# Reshaping a minibinder against restriction endonuclease subunit S

The target, bacterial restriction endonuclease subunit S: MKLFEELIKKENFKLAKVKEFIDYIQPTKFIVKSDKYSPEFKTPVLTANQKFILGYTNEEDNIFYSSKENPVIIFDDFTTDLKWVDFDFKVKSSAIKILVPKNNDINIKFFYYWLNFINNTEESSKDHKRHWISIFAEKLFPLPSLLVQNKIVNILDTFSIFSAEL

The starting binder: MSEKSSIELTKEEFKALLKLLNKEIKNTTDKEDDKIFQRLWIKTKKEYYQQFGYDEDDDDLQADI

Predicted starting complex, target first:
């Protein structure tokens, strides 16, 4: 998204290494055991690709508990696809990394918008199996103050809502 | 509405607590406990990095649950 670049260049920021601000959680505990899905079941089974919700499971154990107050990013370590998640879930694949903030100096949704910008403007290698650890966690990203991060997120949220209505 | 409180922990106490929580998350079968332990583990790890910063020597604190 070119808008992210236009917004950030107007601000004071430092370049920061991703792994200093973003942590990840391995998906293993949260991988669904059964592929028997039903729309009547409670828990969504996620992928990071365009089919986001693969189905719903009746499994009640080993759920990742996310919410609007504690949102996460799911990132496919193979394809570099990513999704925003603010609800409880299980995952389909061991390729997923669950991204969370390491500290209070990062707004995780600001990082989500930057990561989407990078994915849309830089050609990522789809041949690497460990994109998060070997490539993305070592990248530098522009880190402005938390107030500026929040301002940029508010602007981008507004544009995302209008775009989704088309 | 949850009542909230705080305690101060040393760096070593944080590390010990994170190891304990990681072990409990792998072993718990009670769903309400699993939810609380998961949230507590995430909060504790985040507070650790907030207070002491990221250090390459802390790689053994990565989530393997």
């Amino acid at each position: 998204m070119k808008l992210f670049e236009e917004l950030i260049k107007k601000e004071n920021f430092k370049l920061a290494k991703v792994k200093e601000f973003i942590d990840y959680i391995q998906p293993t505990k949260f991988i669904v055991k059964s592929d028997k899905y039903s729309p009547e079941f409670k828990t969504p089974v996620l992928t990071a690709n365009q089919k986001f919700i693969l189905g719903y499971t009746n499994e009640e154990d080993n759920i990742f508990y996310s919410s609007k107050e504690n949102p996460v990013i799911i990132f496919d370590d193979f394809t570099t696809d990513l999704k925003w998640v603010d609800f409880d879930f299980k995952v389909k694949s061991s390729a997923i990394k669950i991204l969370v903030p390491k500290n209070n100096d990062i707004n995780i949704k600001f990082f989500y918008y930057w990561l989407n910008f990078i994915n849309n403007t830089e050609e990522s290698s789809k041949d690497h199996k460990r994109h998060w650890i070997s490539i993305f966690a070592e990248k530098l990203f522009p880190l402005p103050s938390l107030l500026v991060q929040n301002k940029i997120v508010n602007i981008l949220d507004t544009f995302s809502i209008f775009s989704a209505e088309l | 509405m949850s009542e909230k409180s705080s305690i101060e922990l040393t760096k070593e106490e944080f590390k010990a607590l994170l190891k304990l929580l990681n072990k409990e998350i792998k072993n718990t079968t009670d769903k309400e406990d699993d939810k609380i332990f998961q949230r507590l583990w995430i909060k504790t790890k985040k507070e650790y990095y907030q207070q002491f910063g990221y250090d390459e020597d802390d790689d053994d604190l990565q989530a393997d649950i």

Every structure and outcome here is a model's prediction, and none comes from experiment.

## Helix 2 and the tail

We began with K46R/I65Q. Binder Lys46, in helix 2, lay against target Asn103 and hydrogen-bonded to Asn104, while Ile65, at the tail's tip, touched target Ile25 and Phe30. The pair was expected to weaken the complex. Arg46 met target Pro101 and Asn103 without the hydrogen bond, and polar Gln65 left the hydrophobic patch. Either loss could have been responsible.

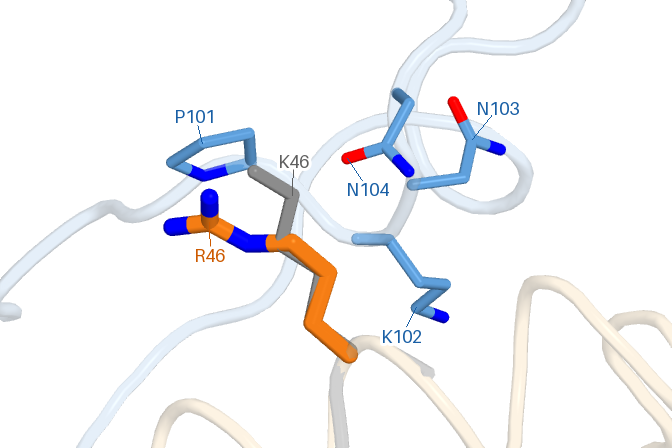
K46R, with the old side chain in gray, the new one in orange, and target Pro101, Lys102, Asn103 and Asn104 in blue. In every panel, a dashed line is a polar contact in that particular model; a bond that most other predictions lack is treated as absent in the text.

K35I replaced a helix 2 lysine resting on target Tyr65. Judged against the starting design, it diminished predicted binding. Ile35 still touched that tyrosine, so the contacts explained little, though a short, branched side chain may fit less well than a long, flexible one.

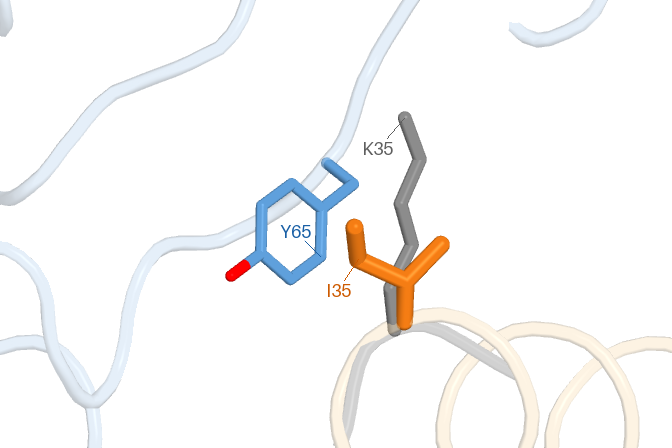
K35I beside target Tyr65.

In I42L/Q50N, binder Ile42 had contacted target Ile25 and Phe64, while Gln50 had touched Asn103 and Asn104, hydrogen-bonding to the latter's backbone. Per the model, the pair probably boosted affinity, and it became the working design. Asn50 kept the same contacts with a shorter amide, while Leu42 only grazed its partners. Neither obviously explained the gain.

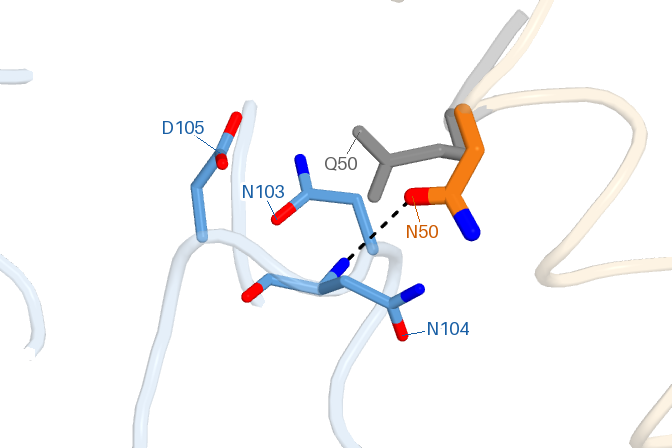
Q50N beside target Asn103, Asn104 and Asp105.

D34E/K35L/E56K altered the binder's salt bridges from Asp34 to target Lys29 and from Glu56 to target Lys19, along with Lys35 on target Tyr65. Predicted affinity fell far below the working design's. The model could not place this binder reliably. Putting a lysine opposite Lys19 may have caused repulsion, but the other substitutions could also have hurt.

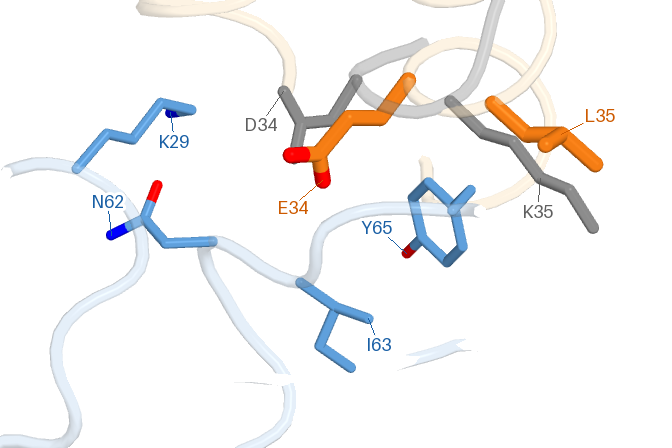
D34E and K35L near target Lys29, Asn62, Ile63 and Tyr65.

K45E/K46G/Y49I came next. Binder Lys45 formed a salt bridge with target Asp23, Lys46 ran along the target's Pro101 to Asn104 stretch, and Tyr49 leaned on Lys102. With these substitutions, the modelled complex was much less stable. Its arrangement was uncertain, but a glutamate facing Asp23 and the removal of the Lys46 side chain were plausible causes.

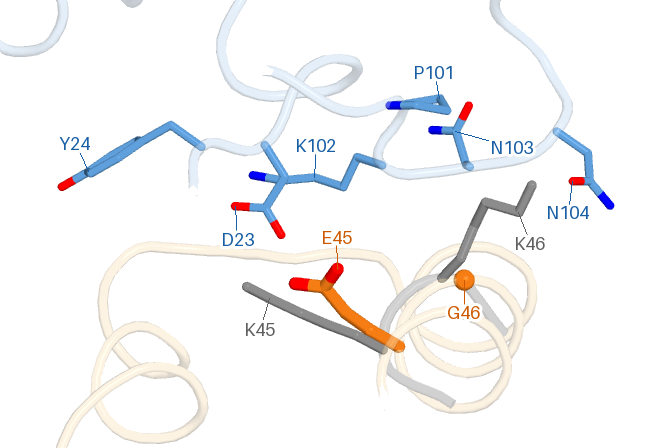
K45E and K46G, laid onto the earlier design's pose, near target Asp23, Tyr24 and Pro101 through Asn104.

K35Y/K45H/N50Y put rings where the binder had touched target Tyr65, Asp23 and the Asn103–Asn104 pair, respectively. This was expected to weaken the complex greatly. No dependable binding geometry emerged. Mostly neutral histidine would be a poor salt-bridge partner, and the tyrosines may have been too bulky.

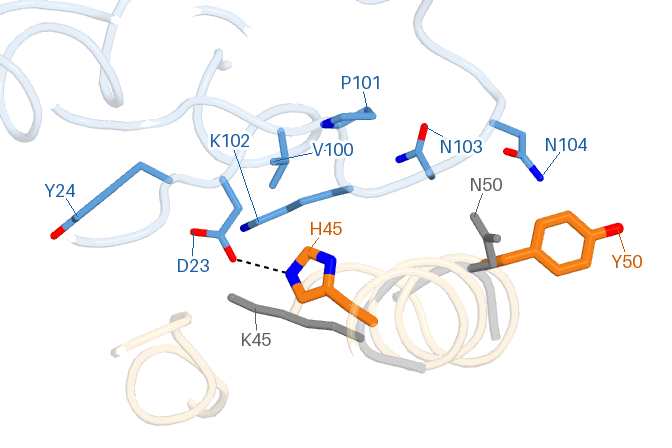
K45H and N50Y near target Asp23, Tyr24 and Val100 through Asn104.

K35R returned to the binder lysine on target Tyr65. Against the working design, predicted binding was essentially unchanged, so lysine stayed. Arg35 kept the tyrosine contact and added a salt bridge to target Asp88. Exposed salt bridges often gain little because water competes for both charges, which may have applied here.

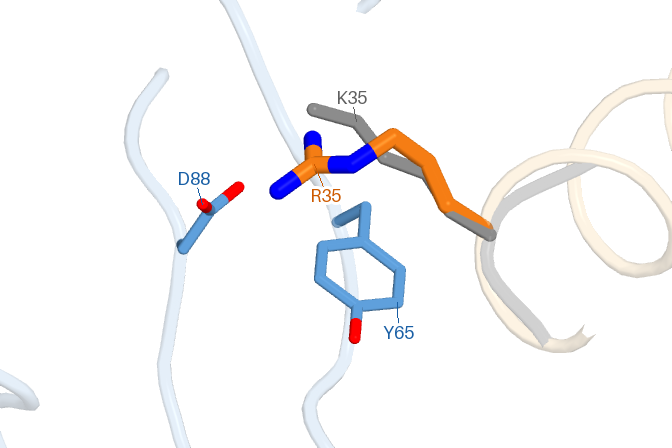
K35R with target Tyr65 and Asp88.

In Q38T/E56W/I65V, binder Gln38 had hydrogen-bonded to the backbone of target Ile63 and Tyr65, Glu56 had paired with target Lys19, and Ile65 had touched Lys29. The model suggested sharply lower affinity. It settled on no trustworthy arrangement. Threonine was perhaps too short to reach that backbone, although tryptophan also removed a charge and valine shortened the tip.

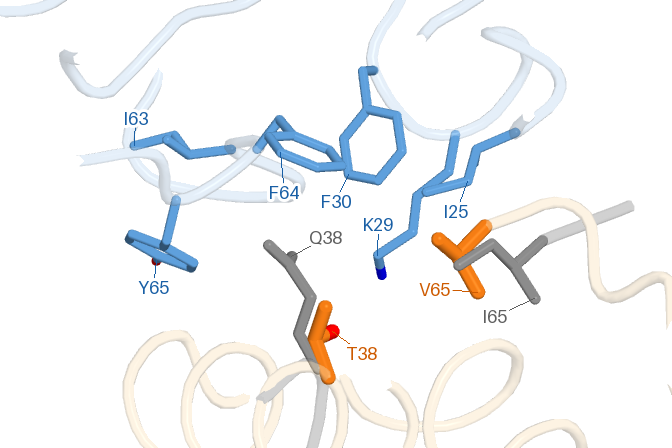
I65V and Q38T, laid onto the earlier design's pose, near target Ile25, Lys29, Phe30, Ile63, Phe64 and Tyr65.

## Helix 1 and the hydrophobic patch

N22Q/Y49G/D57E changed binder Tyr49, which leaned on target Lys102, and two residues without lasting target contacts, in helix 1 and the tail. Predicted affinity increased, and this became the working design. Gly49 merely brushed target Lys102 and Asn103, and the other two remained uninvolved. Elsewhere, binder Gln38 and Ile65 reached target Phe30, and Leu42 reached Val100. Losing the ring may have let the helix settle differently, but no design tested that alone.

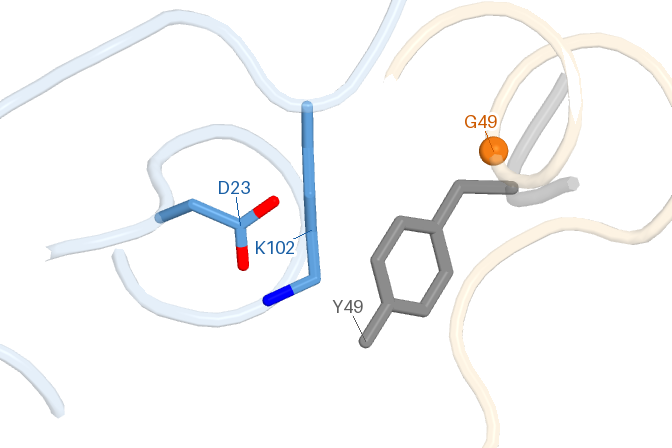
Y49G near target Asp23 and Lys102.

Q38D replaced the binder glutamine that touched target Phe30 and Tyr65 and hydrogen-bonded to the Ile63 and Tyr65 backbone. With it, the computed complex was far less stable. Asp38 formed a salt bridge with target Lys29, but the glutamine's contacts disappeared, as did binder Ile25's hydrogen bond to Lys29. Aspartate is shorter and cannot donate hydrogen bonds, so the site probably needed the amide and its reach.

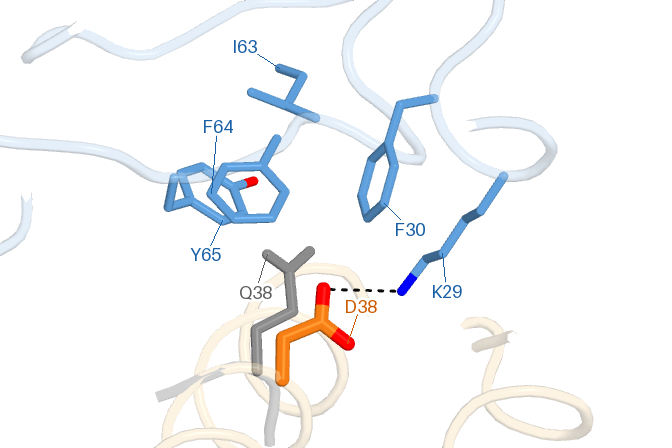
Q38D among target Lys29, Phe30, Ile63, Phe64 and Tyr65.

I65M changed the binder's last residue, then against target Ile25 and Phe30. It was expected to leave the complex about as strong, and was not kept. Methionine touched the same residues, suggesting that either sizeable hydrophobic side chain could serve.

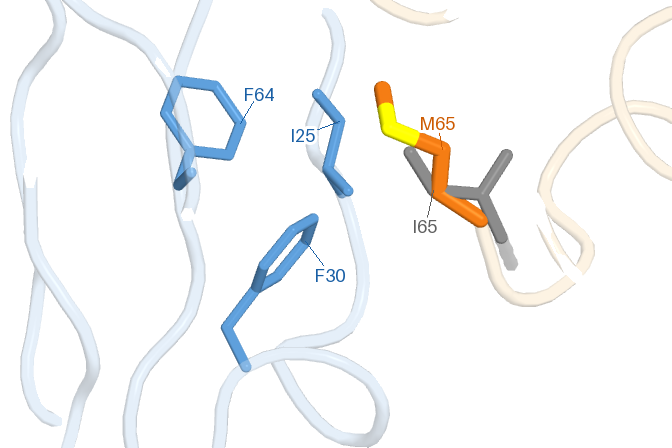
I65M with target Ile25, Phe30 and Phe64.

I25F enlarged the binder's helix 1 residue that touched target Lys29 and held it through a backbone hydrogen bond. Compared with the working design, predicted binding diminished. Phe25 kept both interactions and reached target Phe30, but binder Gln38 lost Phe30, Leu42 lost Val100 and Tyr54 lost Lys102. The ring may have gained its contact by displacing others.

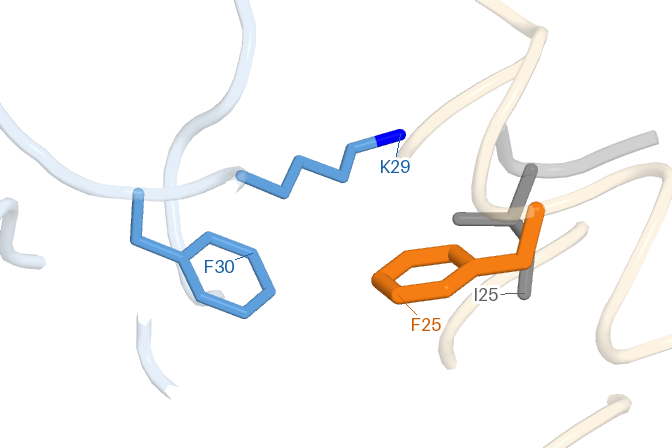
I25F beside target Lys29 and Phe30.

## Around target Lys29 and Tyr65

D34I/Q38F made two polar binder residues hydrophobic: Asp34, paired with target Lys29, and Gln38, bonded to the target backbone. According to the model, affinity probably dropped steeply. Ile34 touched target Tyr65, and Phe38 sat among Phe30, Phe64 and Tyr65, but the salt bridge and hydrogen bonds were gone. Extra nonpolar contact apparently could not replace them.

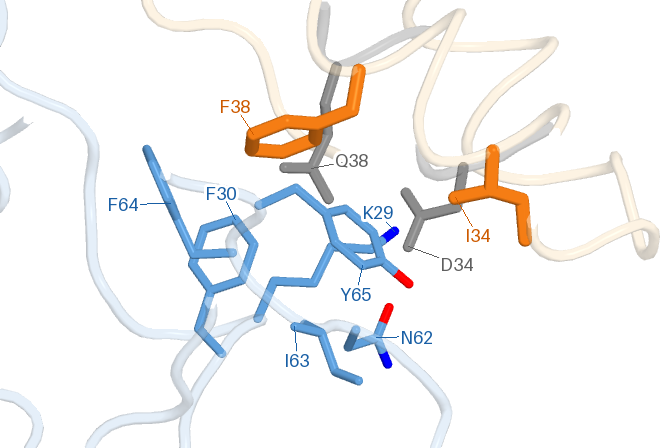
Q38F and D34I near target Lys29, Phe30 and Asn62 through Tyr65.

K35M/W41F altered binder Lys35, on target Tyr65, and Trp41, on target Ile25. Predicted affinity roughly matched the working design's, which was retained. Met35 kept its contact, while Phe41 no longer held one. Unless opposing effects cancelled, position 35 seemed to need length and flexibility more than positive charge, and the tryptophan contact was dispensable.

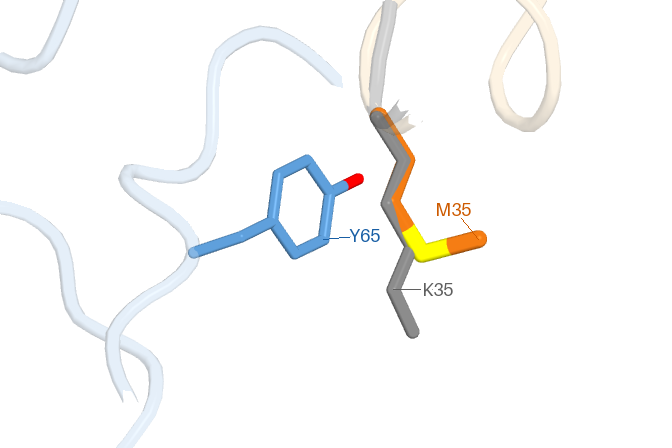
K35M beside target Tyr65.

D34L/K35E again changed the binder's partners for target Lys29 and Tyr65. Once both were in place, the modelled complex was much less stable. Leu34 touched target Lys29, Asn62 and Tyr65, and Glu35 still met Tyr65, but the salt bridge vanished, along with binder Lys46's hydrogen bond to target Asn104. Losing Asp34 was a likely cause, though Glu35 may also have sat poorly near target Asp88.

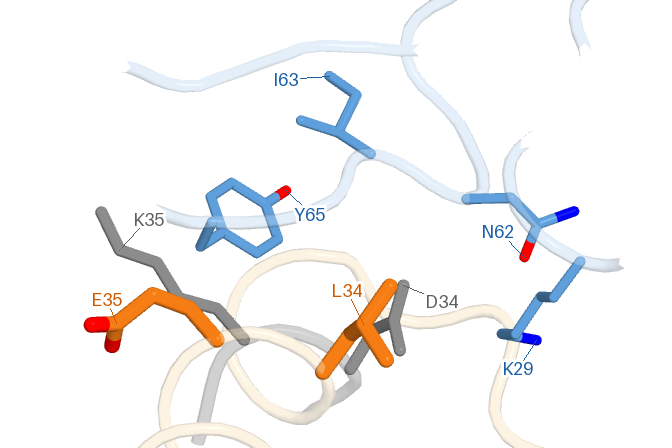
D34L and K35E near target Lys29, Asn62, Ile63 and Tyr65.

## The binder's loops

In Y54W/D64L, binder Tyr54 had lain across target Lys19, Glu20 and Lys102, while Asp64 had only skimmed Gln26. The pair was expected to weaken the complex severely. Trp54 kept only Lys102. Leu64 found target Ile25, but binder Ile65 left its patch and Ala63 lost its backbone hydrogen bond to target Gln26. Either substitution may have unseated the tail.

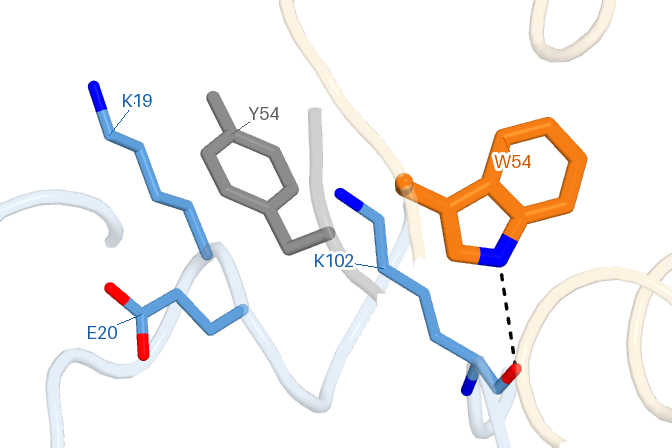
Y54W with target Lys19, Glu20 and Lys102.

D34Q/A63G changed binder Asp34, paired with target Lys29, and Ala63, which touched target Tyr24 and bonded backbone to backbone with Gln26. Predicted binding was poorer than the working design's. Gln34 traded the salt bridge for a hydrogen bond to target Asn62's backbone, and Gly63 lost its hold. Both the missing charge and glycine's flexibility could have contributed.

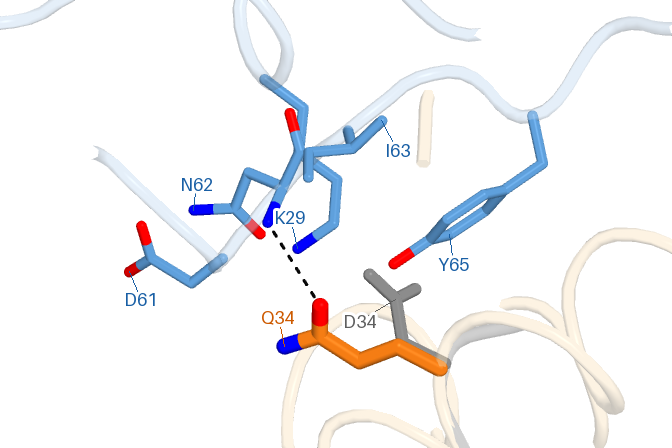
D34Q near target Lys29, Asp61, Asn62, Ile63 and Tyr65.

Q62Y replaced a binder tail residue that only brushed target Asp23 and Tyr24. The model indicated that it probably raised affinity, and it became the working design. Tyr62 itself hardly touched target Tyr24, but binder Tyr54 gained a hydrogen bond to target Lys19, Asp59 a salt bridge to Lys19, and Asp60 a hydrogen bond to Tyr24. The benefit was probably indirect, through a repositioned tail.

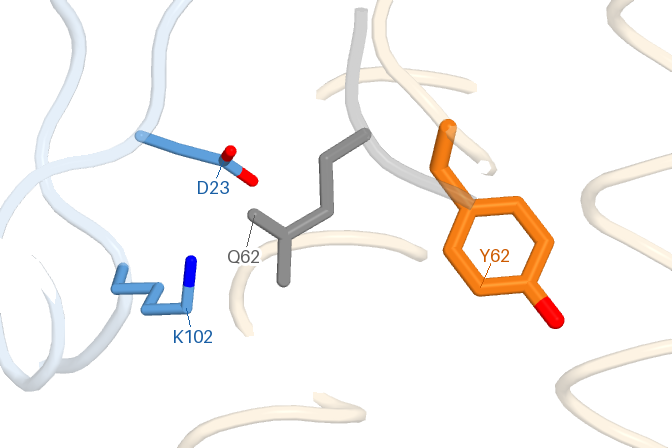
Q62Y near target Asp23 and Lys102.

T28V changed a binder residue between the helices that had no persistent target contact. Predicted affinity decreased relative to the working design. Val28 just grazed target Lys29, while the distant hydrogen bonds from binder Tyr54 and Asp60 disappeared. Threonine's hydroxyl may have helped shape the loop, but the contacts left the cause unclear.

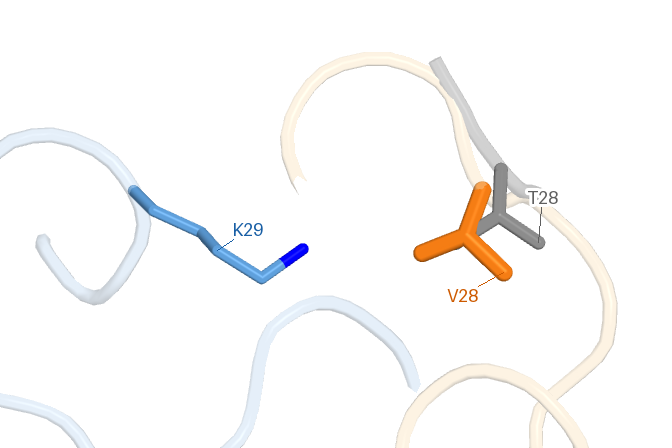
T28V beside target Lys29.

## The whole interface

The best design carried N22Q/I42L/Y49G/Q50N/D57E/Q62Y. It was predicted to bind far better than the starting binder, with a confidently modelled interface.

Its sequence: MSEKSSIELTKEEFKALLKLLQKEIKNTTDKEDDKIFQRLWLKTKKEYGNQFGYDEEDDDLYADI

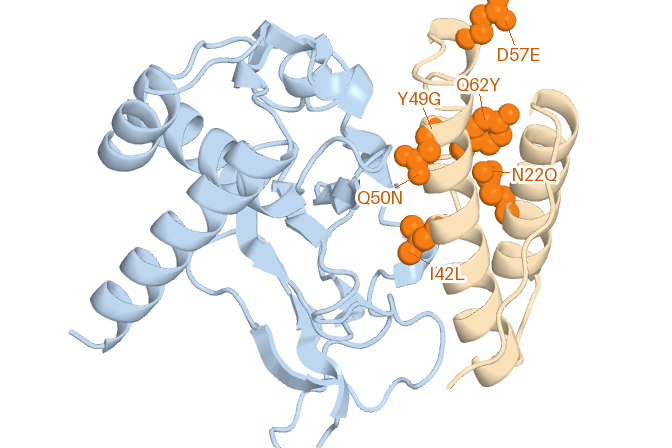
The final complex, with the target in pale blue, the binder in pale orange, and side chains that differ from the start as orange spheres.

The predictions favored a binder that met this target with well-placed polar groups along helix 2. The clearest preference was glutamine at binder position 38, reaching the backbone of target Ile63 and Tyr65. Designs tested in combination also supported Asp34 opposite target Lys29, Lys45 opposite Asp23, and Lys46 and a small amide at 50 beside Asn103 and Asn104. Position 35 suited a long, flexible side chain over target Tyr65.

In the tail, the predictions favored Tyr54 and acidic residues near target Lys19, Ala63 against target Tyr24 and Gln26, tyrosine at 62, and isoleucine or methionine at 65 by target Phe30. They argued against reversing paired charges, replacing the polar anchors with hydrophobic residues, putting a ring at binder position 25, and swapping Thr28 for valine. Above all, they favored preserving the contacts of helix 2 and the tail together, since a new local contact often came with losses elsewhere.